# Shaping a nanobody against an ArnR1-like protein

The target is an ArnR1-like winged helix-turn-helix protein from the TACK group of archaea, and the sequence shown may be just one domain of it. The site is mostly helical, joining a stretch near the N-terminus with a later helix and the loop that follows it.

Target sequence: MTQKRSRLEIYLDVLRAIRKGVNKPTRIMYKTNLSWKPLQEILESMTSQEIIKKIEVNKRKKYVITEKGLNVLRYFEEMMELINIEH

Starting nanobody (VHH): QVQLVESGGGLVQAGGSLRLSCTASGYPFDFLALAWYRQAPGKERELVAAITTSGRTNYADSVKGRFTISRDNTKNTVSLQMDSLKPEDTAVYYCNALGVGLAGAKRLVFWGQGTQVTVSS

The two are predicted to dock like this:
Amino acid sequence: MTQKRSRLEIYLDVLRAIRKGVNKPTRIMYKTNLSWKPLQEILESMTSQEIIKKIEVNKRKKYVITEKGLNVLRYFEEMMELINIEH
Amino acid sequence: QVQLVESGGGLVQAGGSLRLSCTASGYPFDFLALAWYRQAPGKERELVAAITTSGRTNYADSVKGRFTISRDNTKNTVSLQMDSLKPEDTAVYYCNALGVGLAGAKRLVFWGQGTQVTVSS
């Protein structure tokens, strides 16, 4: 449960979970404290942007992070920490 | 097209106050980190204050305790409250935004055209 997550922080929480190998939608829901519909919207957005890739293993869908997704995550994390606010 | 429009500059006597405002359009505002920079004649542009997407702030030492940066995500604005103004604060103030290009996975930087702040003694 988050106290006041921004929309970006929620987006990053989902992407971080997937990077760590939490790849099933129901487990992502639990790890990120999201309800089903908001999570589905985020996953569809990330998939359409090729930040994550949906794969099917044994008739179950799973998500994996792409190289683009790793770069996106790095840049957002830098912005969140103030360490890269530049001229 | 991302656009940043500053307002609120002007002439004020030393010790006075001004509030700068910057409205962003063309990019999801809650995905932007925002900052104010300033540039005095003959000097390099310098950071004044910054605010992250989560609301954490950073200030130049020369303005700490006098300036306050804030953001209003419902109005897509970032503001700089400037109190106890000094002649040394005279400069053109620029709104700055940092974003991430999702299609290209790259850092994006946007600048406003600037607003003049003049502090007379």
């Amino acid at each position: 449960m988050t106290q006041k997550r921004s929309r970006l922080e929620i987006y990053l929480d989902v992407l971080r979970a997937i990077r760590k190998g939490v790849n099933k939608p129901t487990r992502i829901m639990y790890k990120t404290n999201l309800s089903w519909k908001p999570l589905q919207e985020i996953l569809e957005s990330m998939t359409s942007q090729e930040i994550i890739k949906k794969i099917e293993v044994n008739k179950r869908k799973k998500y994996v992070i792409t190289e683009k997704g790793l770069n996106v995550l790095r840049y957002f994390e830098e912005m969140m920490e103030l360490i890269n606010i530049e001229h | 097209q991302v656009q940043l429009v500053e307002s609120g500059g002007g002439l004020v006597q030393a010790g006075g106050s001004l509030r700068l405002s910057c409205t962003a359009s063309g990019y999801p505002f809650d995905f932007l980190a925002l900052a104010w920079y300033r540039q005095a004649p003959g000097k390099e542009r310098e950071l004044v204050a910054a605010i992250t997407t989560s609301g954490r702030t950073n200030y130049a030492d020369s303005v700490k305790g006098r300036f306050t940066i804030s953001r209003d995500n419902t109005k897509n604005t970032v503001s700089l409250q400037m109190d106890s103004l000094k002649p040394e604060d005279t400069a053109v103030y620029y709104c700055n935004a940092l974003g991430v290009g999702l299609a290209g996975a790259k850092r994006l930087v946007f600048w406003g055209q600037g607003t003049q702040v003049t502090v007379s003694s």

Residues are numbered sequentially along each chain, without an antibody numbering scheme. Every structure and outcome here comes from computation, and none has been measured. Each mutant changes one nanobody residue in the best design so far and is compared with that design.

## CDR2 and the side of CDR3

What happens with proline in place of Thr53, a CDR2 residue that rests against the target's Leu8? Predicted binding is much stronger, and this becomes the best design so far. Proline keeps Leu8 and adds the target's Met79 and Met80, while the nanobody's Leu102 gains contact with target Gln49 and a backbone hydrogen bond to target Lys68. The compact, nonpolar ring probably suits this greasy patch and may steady the loop.

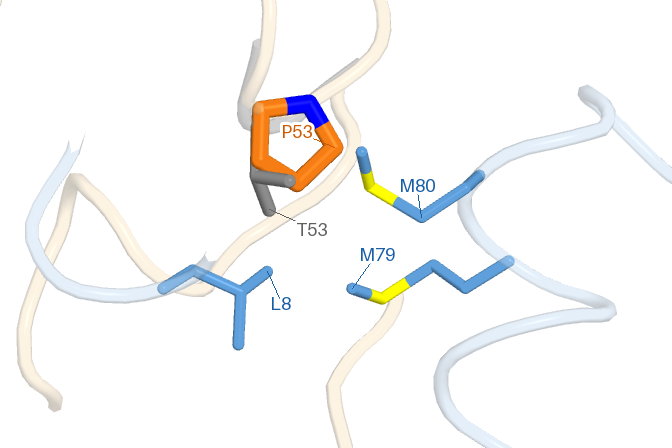
Proline in place of Thr53 beside Leu8, Met79 and Met80, with the old side chain gray, the new one orange and target residues blue. The close-ups each come from a single predicted structure, whose polar contacts are dashed; the discussion ignores those that don't recur across predictions.

Arg107 in CDR3 forms a salt bridge with the target's Glu78, touches its Tyr75 and His87, and lies near its positively charged Arg74. How does tryptophan fare there? It greatly weakens predicted binding, and no reliable arrangement of the complex emerges. Losing the salt bridge and adding a bulky ring may both contribute.

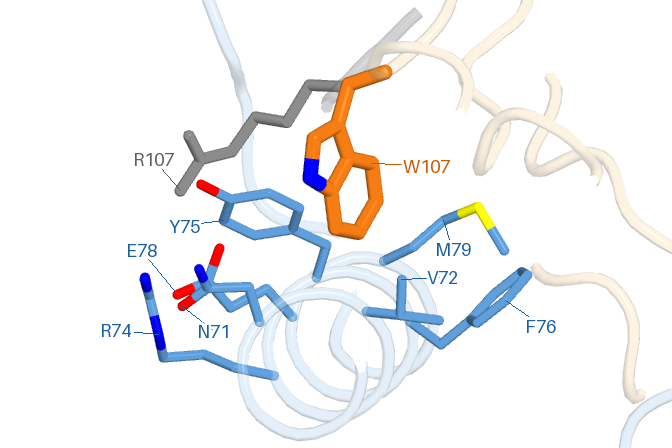
Tryptophan in place of Arg107, overlaid on the earlier pose, near target Arg74, Tyr75 and Glu78.

What about asparagine in place of Thr52, which lies against the target's Met80 and Leu82? Predicted binding is stronger, so the mutation is carried forward. Asparagine keeps both contacts and adds a hydrogen bond to the Met80 backbone, the likely source of the gain.

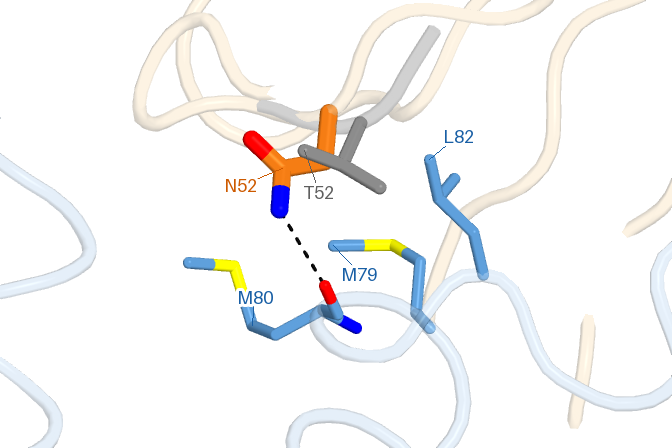
Asparagine in place of Thr52, with target Met79, Met80 and Leu82.

Lys106 in CDR3 only grazes the target's Tyr75. What does isoleucine do in its place? Predicted binding is about the same, and lysine stays. Isoleucine makes equally faint contact, suggesting that this side chain contributes little.

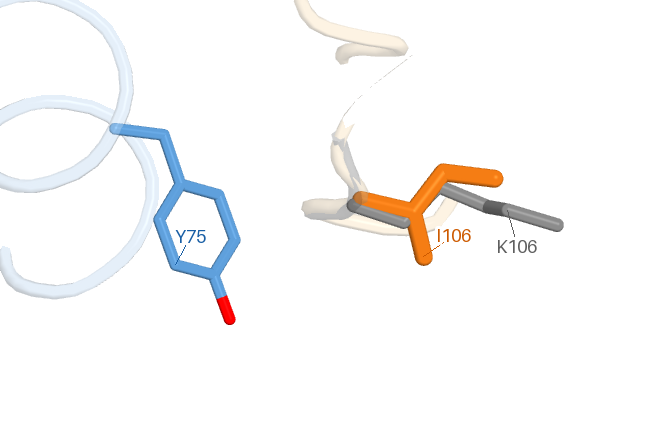
Isoleucine in place of Lys106, near target Tyr75.

## CDR1

Phe31 sits among the target's Arg7, Leu8, Tyr11 and Phe76. How does a mutant with leucine there compare? Its predicted binding is weaker, and it is set aside. Leucine retains Arg7 and Leu8 but loses Tyr11 and Phe76, probably because it lacks the ring's reach and flat surface.

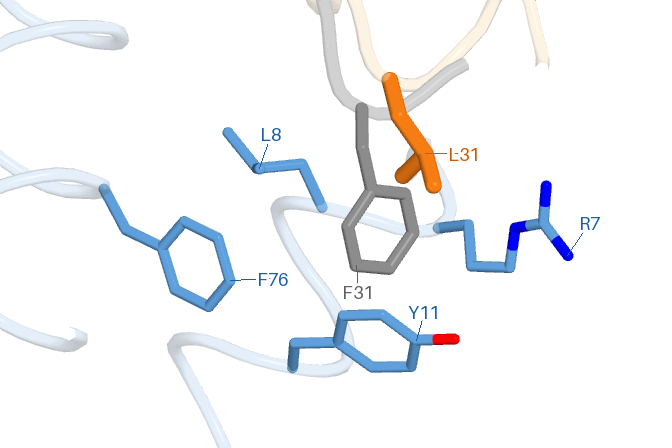
Leucine in place of Phe31, with target Arg7, Leu8, Tyr11 and Phe76.

What follows from asparagine in place of Leu32, which just brushes the target's Met79? Predicted binding is much weaker, so leucine remains. Asparagine also brushes Met79, and the changes appear elsewhere. The nanobody's Asp30 loses its salt bridge to target Arg7, Val100 loses target Val72, and Leu102 loses its backbone bond to target Lys68. In exchange, its Phe31 meets target Met79 and its Ala103 makes a backbone hydrogen bond to target Gln49. Leu32 may therefore support the shape of the binding loops.

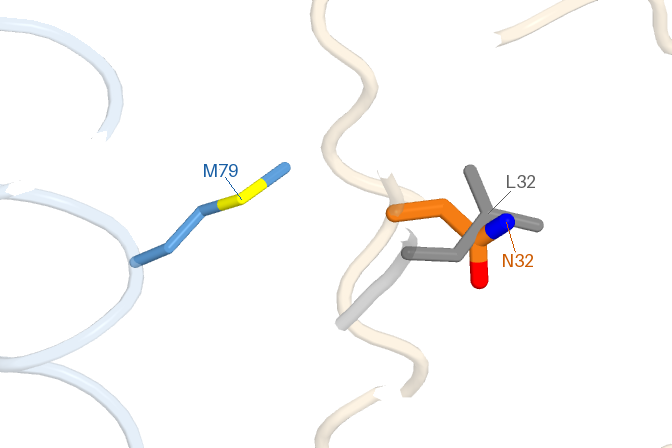
Asparagine in place of Leu32, near target Met79.

## The flanks of CDR3

Leu98 touches Ile85 in the target's C-terminal loop. What is the effect of arginine in its place? The mutant is predicted to bind more strongly and becomes the best design so far. Arginine lies against the target's Met79 instead. Its positive charge may also suit the nearby target Glu78, although no salt bridge appears.

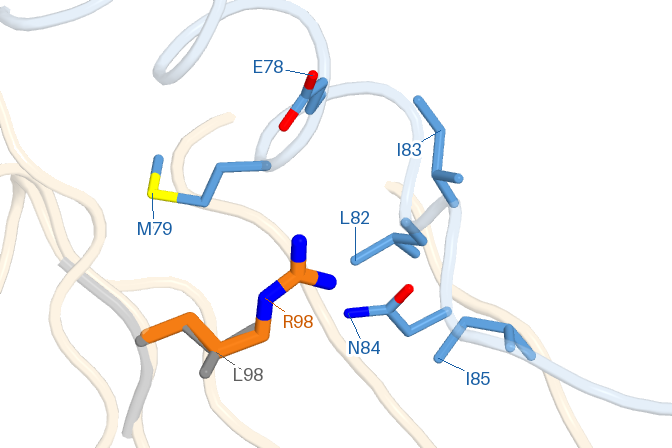
Arginine in place of Leu98, with target Glu78, Met79 and Ile85.

And aspartate in place of that Arg98, which rests on target Met79? Predicted binding is far weaker, with no dependable placement on the target, so arginine stays. A short, negative side chain probably cannot cover Met79 and may be repelled by the target's Glu78.

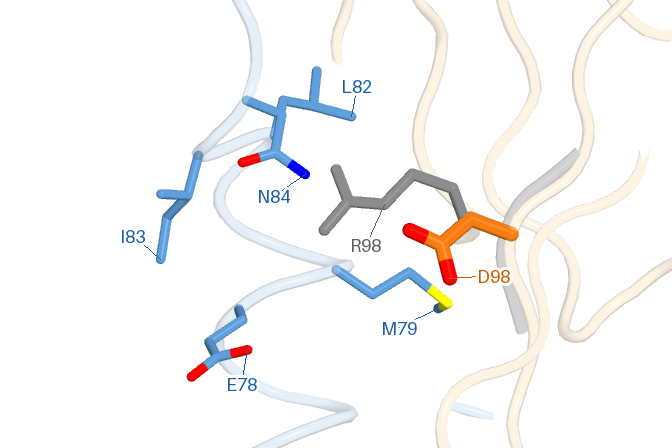
Aspartate in place of Arg98, overlaid on the earlier pose, near target Glu78 and Met79.

What happens with glutamate in place of Lys106, still in light contact with the target's Tyr75? Predicted binding hardly changes, and the mutation is not kept. Glutamate skims Tyr75 too. With positive, negative and nonpolar residues performing alike, this position seems peripheral.

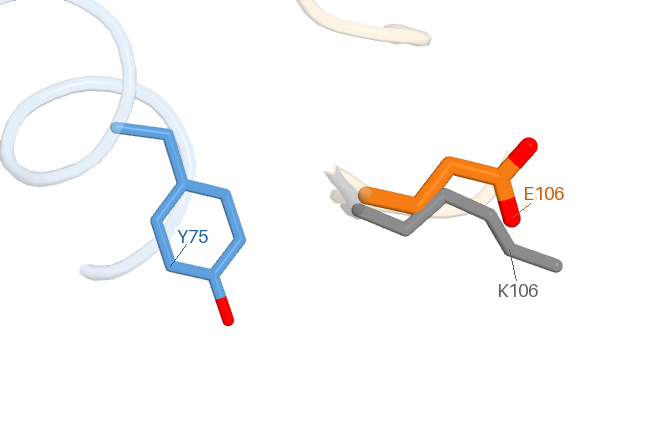
Glutamate in place of Lys106, near target Tyr75.

## In and around CDR2

Ser54 lies against the target's Glu9. How does valine do there? Predicted binding stays level, and serine is retained. Valine keeps Glu9 and also reaches the target's Met80, so an extra contact need not bring a predicted gain.

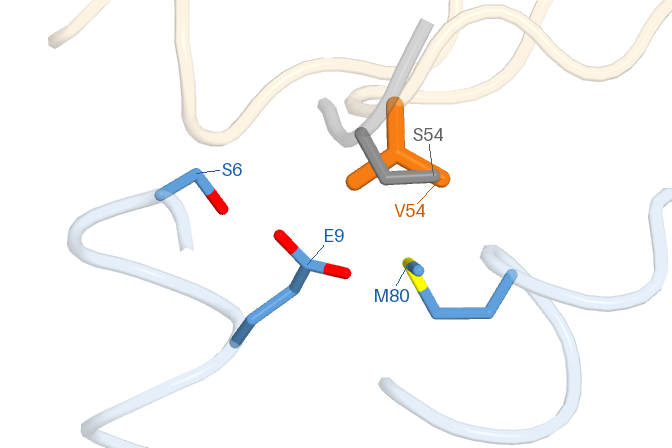
Valine in place of Ser54, with target Ser6, Glu9 and Met80.

What comes of arginine in place of Tyr59, which has no consistent contact with the target? There is no real change in predicted binding, and tyrosine stays. Arginine finds no steady partner either. The nanobody's Arg98 gains a hydrogen bond to the backbone of target Asn84, without evident benefit.

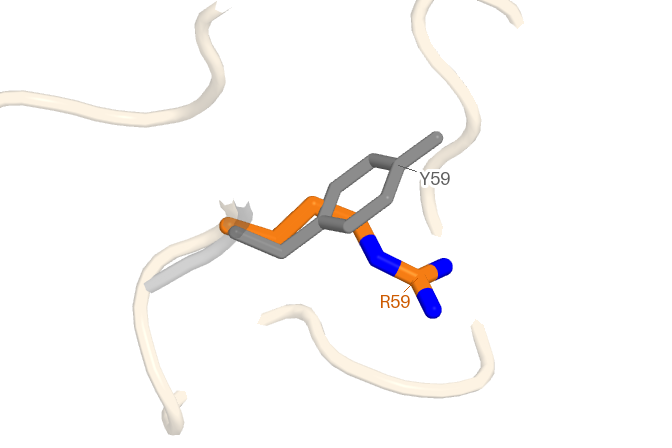
Arginine in place of Tyr59, with no target residue close enough to show.

Pro53 nestles against the target's Leu8, Met79 and Met80. What does glutamine do in its place? Predicted binding becomes much weaker, so proline remains. Glutamine loses Met79, as does the nanobody's Ala33. The nanobody's Ala50 also parts from target Leu82, and its Arg56 loses a salt bridge to target Glu81. A longer, polar side chain probably disturbs how the whole region seats.

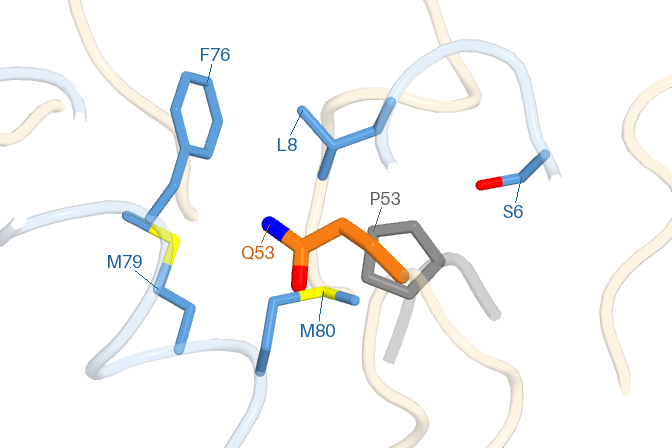
Glutamine in place of Pro53, with target Leu8, Met79 and Met80.

## The helical face around the target's Tyr75 and Phe76

What about tyrosine in place of Arg107, which pairs with the target's Glu78 and lies against its Tyr75, close to its Arg74? Weaker binding is predicted, and the mutant is dropped. Tyrosine touches target Met79 but gives up Tyr75 and the salt bridge. That pairing apparently outweighs any repulsion from Arg74.

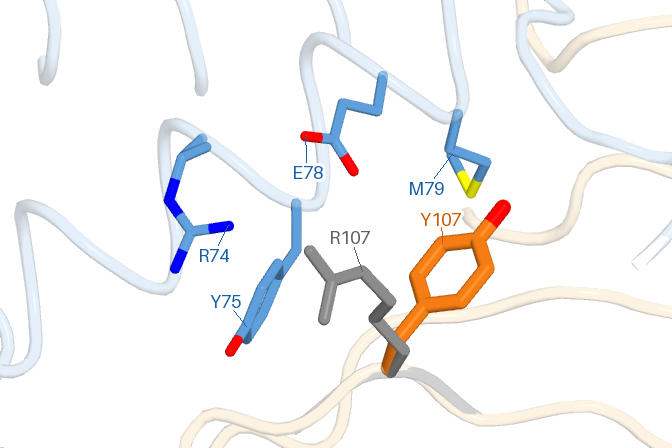
Tyrosine in place of Arg107, with target Arg74, Tyr75, Glu78 and Met79.

How does leucine fare in place of the same Arg107, with its contacts to target Tyr75 and Glu78? Predicted binding is much weaker, and arginine stays. Leucine preserves the Tyr75 contact but cannot form a salt bridge. Every replacement tried here lacks the positive charge, which points to the Glu78 pairing as the important feature.

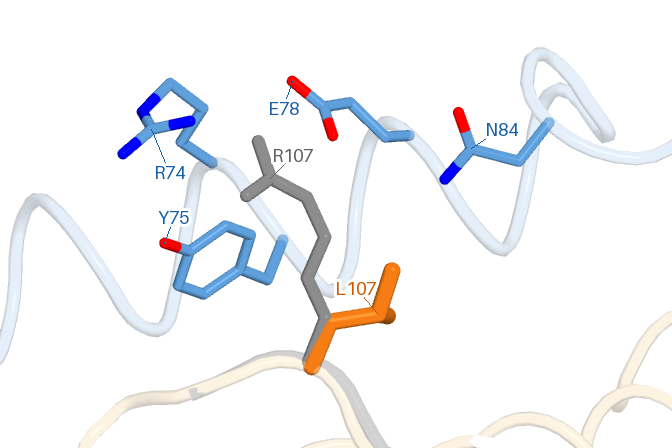
Leucine in place of Arg107, with target Arg74, Tyr75 and Glu78.

Val100 in CDR3 sits against the target's Val72, Tyr75 and Phe76. What happens with phenylalanine there? The mutant's predicted binding is far weaker, so it is not kept. The ring touches Val72 and Tyr75 but misses Phe76. Although the nanobody's Gly99 gains a backbone hydrogen bond to Tyr75, its Pro53 loses target Met79 and its Leu102 loses target Ile51 and Val72. The ring is probably too large and displaces the loop.

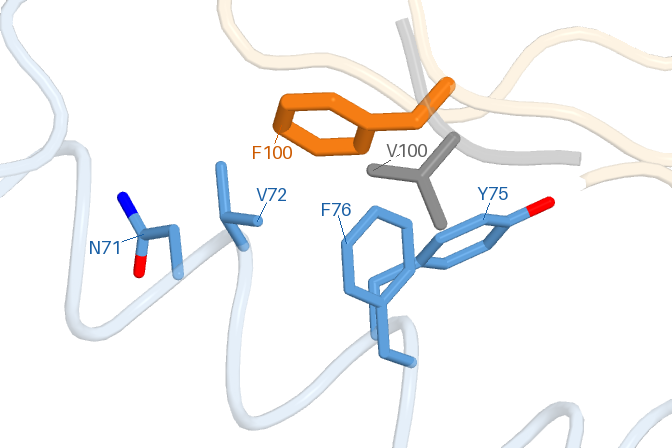
Phenylalanine in place of Val100, with target Val72, Tyr75 and Phe76.

What does tyrosine do in place of Phe31, whose ring meets the target's Arg7, Leu8, Tyr11 and Phe76? It weakens predicted binding, and phenylalanine remains. Tyr11 drops out of contact, as it does with leucine. The added hydroxyl may shift the ring out of a close fit.

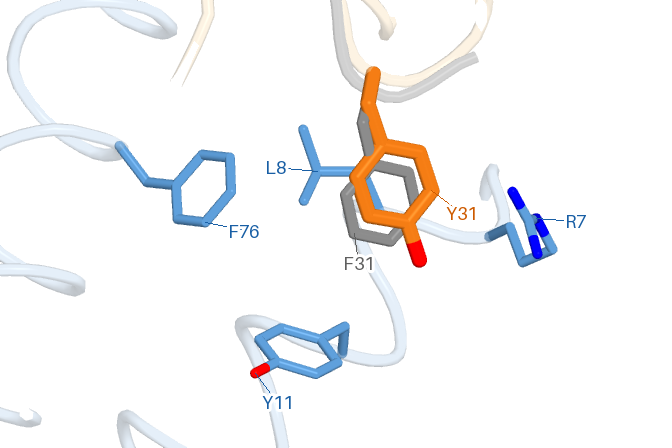
Tyrosine in place of Phe31, with target Arg7, Leu8, Tyr11 and Phe76.

What is the result of phenylalanine in place of Arg98, which touches the target's Met79? Predicted binding is weaker, so arginine is retained. The ring contacts target Ile85 instead, as the original leucine does. This position seems better served by a long, positive side chain lying along Met79.

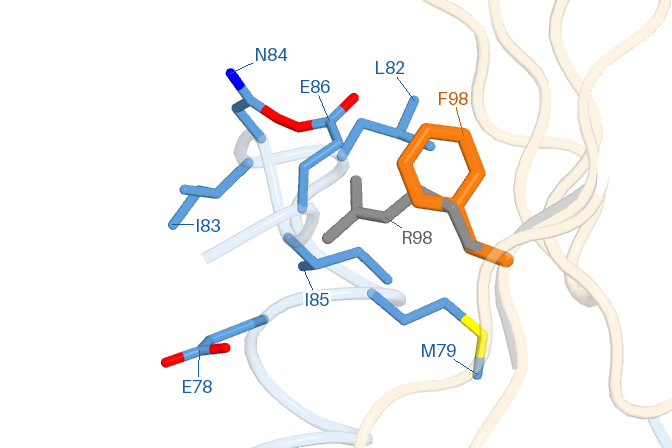
Phenylalanine in place of Arg98, with target Glu78, Met79 and Ile85.

How does glutamate fare in place of Pro53, amid the target's Leu8, Met79 and Met80? Much weaker binding is predicted, the complex has no convincing pose, and proline stays. Glutamate, like glutamine, gives up the rigid ring, and it probably pays a further price for bringing charge into a nonpolar patch.

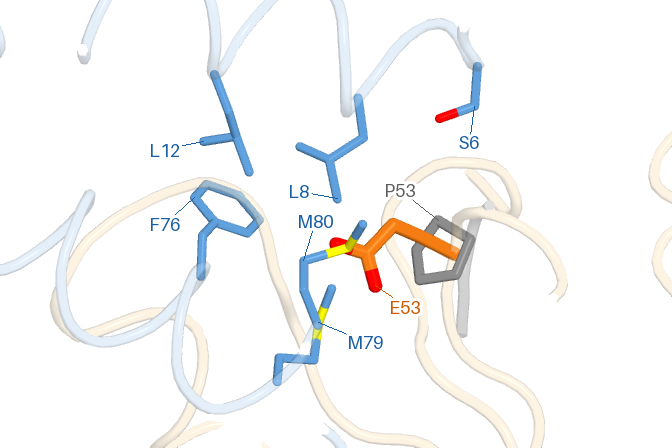
Glutamate in place of Pro53, overlaid on the earlier pose, near target Leu8, Met79 and Met80.

What happens with serine in place of Val100, which rests on the target's Val72, Tyr75 and Phe76? Predicted binding is far weaker and the nanobody's position becomes uncertain, so valine remains. Serine is probably too small and polar for this spot. Together with the phenylalanine result, this suggests that both size and nonpolar character matter.

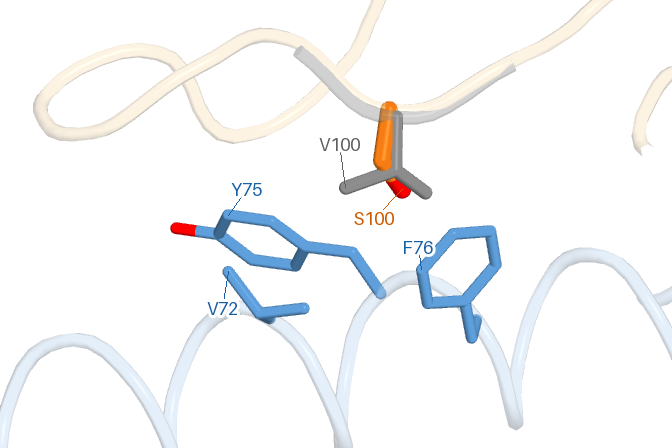
Serine in place of Val100, overlaid on the earlier pose, near target Val72, Tyr75 and Phe76.

## The whole interface

The best design overall carries asparagine in place of Thr52, proline in place of Thr53 and arginine in place of Leu98. Its interface is modelled with confidence, and its predicted binding is much stronger than that of the starting nanobody.

Final sequence: QVQLVESGGGLVQAGGSLRLSCTASGYPFDFLALAWYRQAPGKERELVAAINPSGRTNYADSVKGRFTISRDNTKNTVSLQMDSLKPEDTAVYYCNARGVGLAGAKRLVFWGQGTQVTVSS

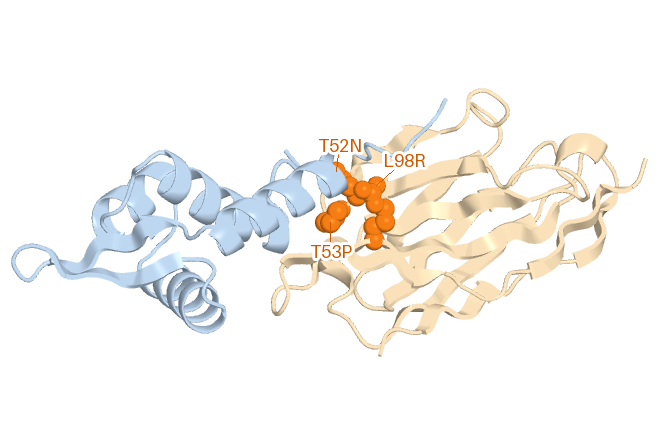
The final complex, with the target pale blue, the nanobody pale orange and the changed side chains as orange spheres.

The predictions favor closely fitted nonpolar side chains at the center of the site. These are the nanobody's Pro53 against target Leu8, Met79 and Met80, its Val100 against target Val72, Tyr75 and Phe76, and its Phe31 reaching target Tyr11 and Phe76. Leu32 is also preferred, probably as structural support.

Around this core, they favor nanobody Asn52 bonding to the backbone of target Met80, Arg98 lying along target Met79, and Arg107 pairing with target Glu78. The final model also has salt bridges from nanobody Asp30 and Arg56 to target Arg7 and Glu81, and Leu102 against target Ile51, Val72 and Phe76, though these nanobody positions are untested. Positions 54, 59 and 106 tolerate the mutations tried.

The predictions argue against long polar or acidic residues at nanobody position 53, a bulky ring or a small polar residue at 100, and asparagine at 32. They also disfavor even conservative changes to Phe31, and giving up either arginine near the target's Glu78.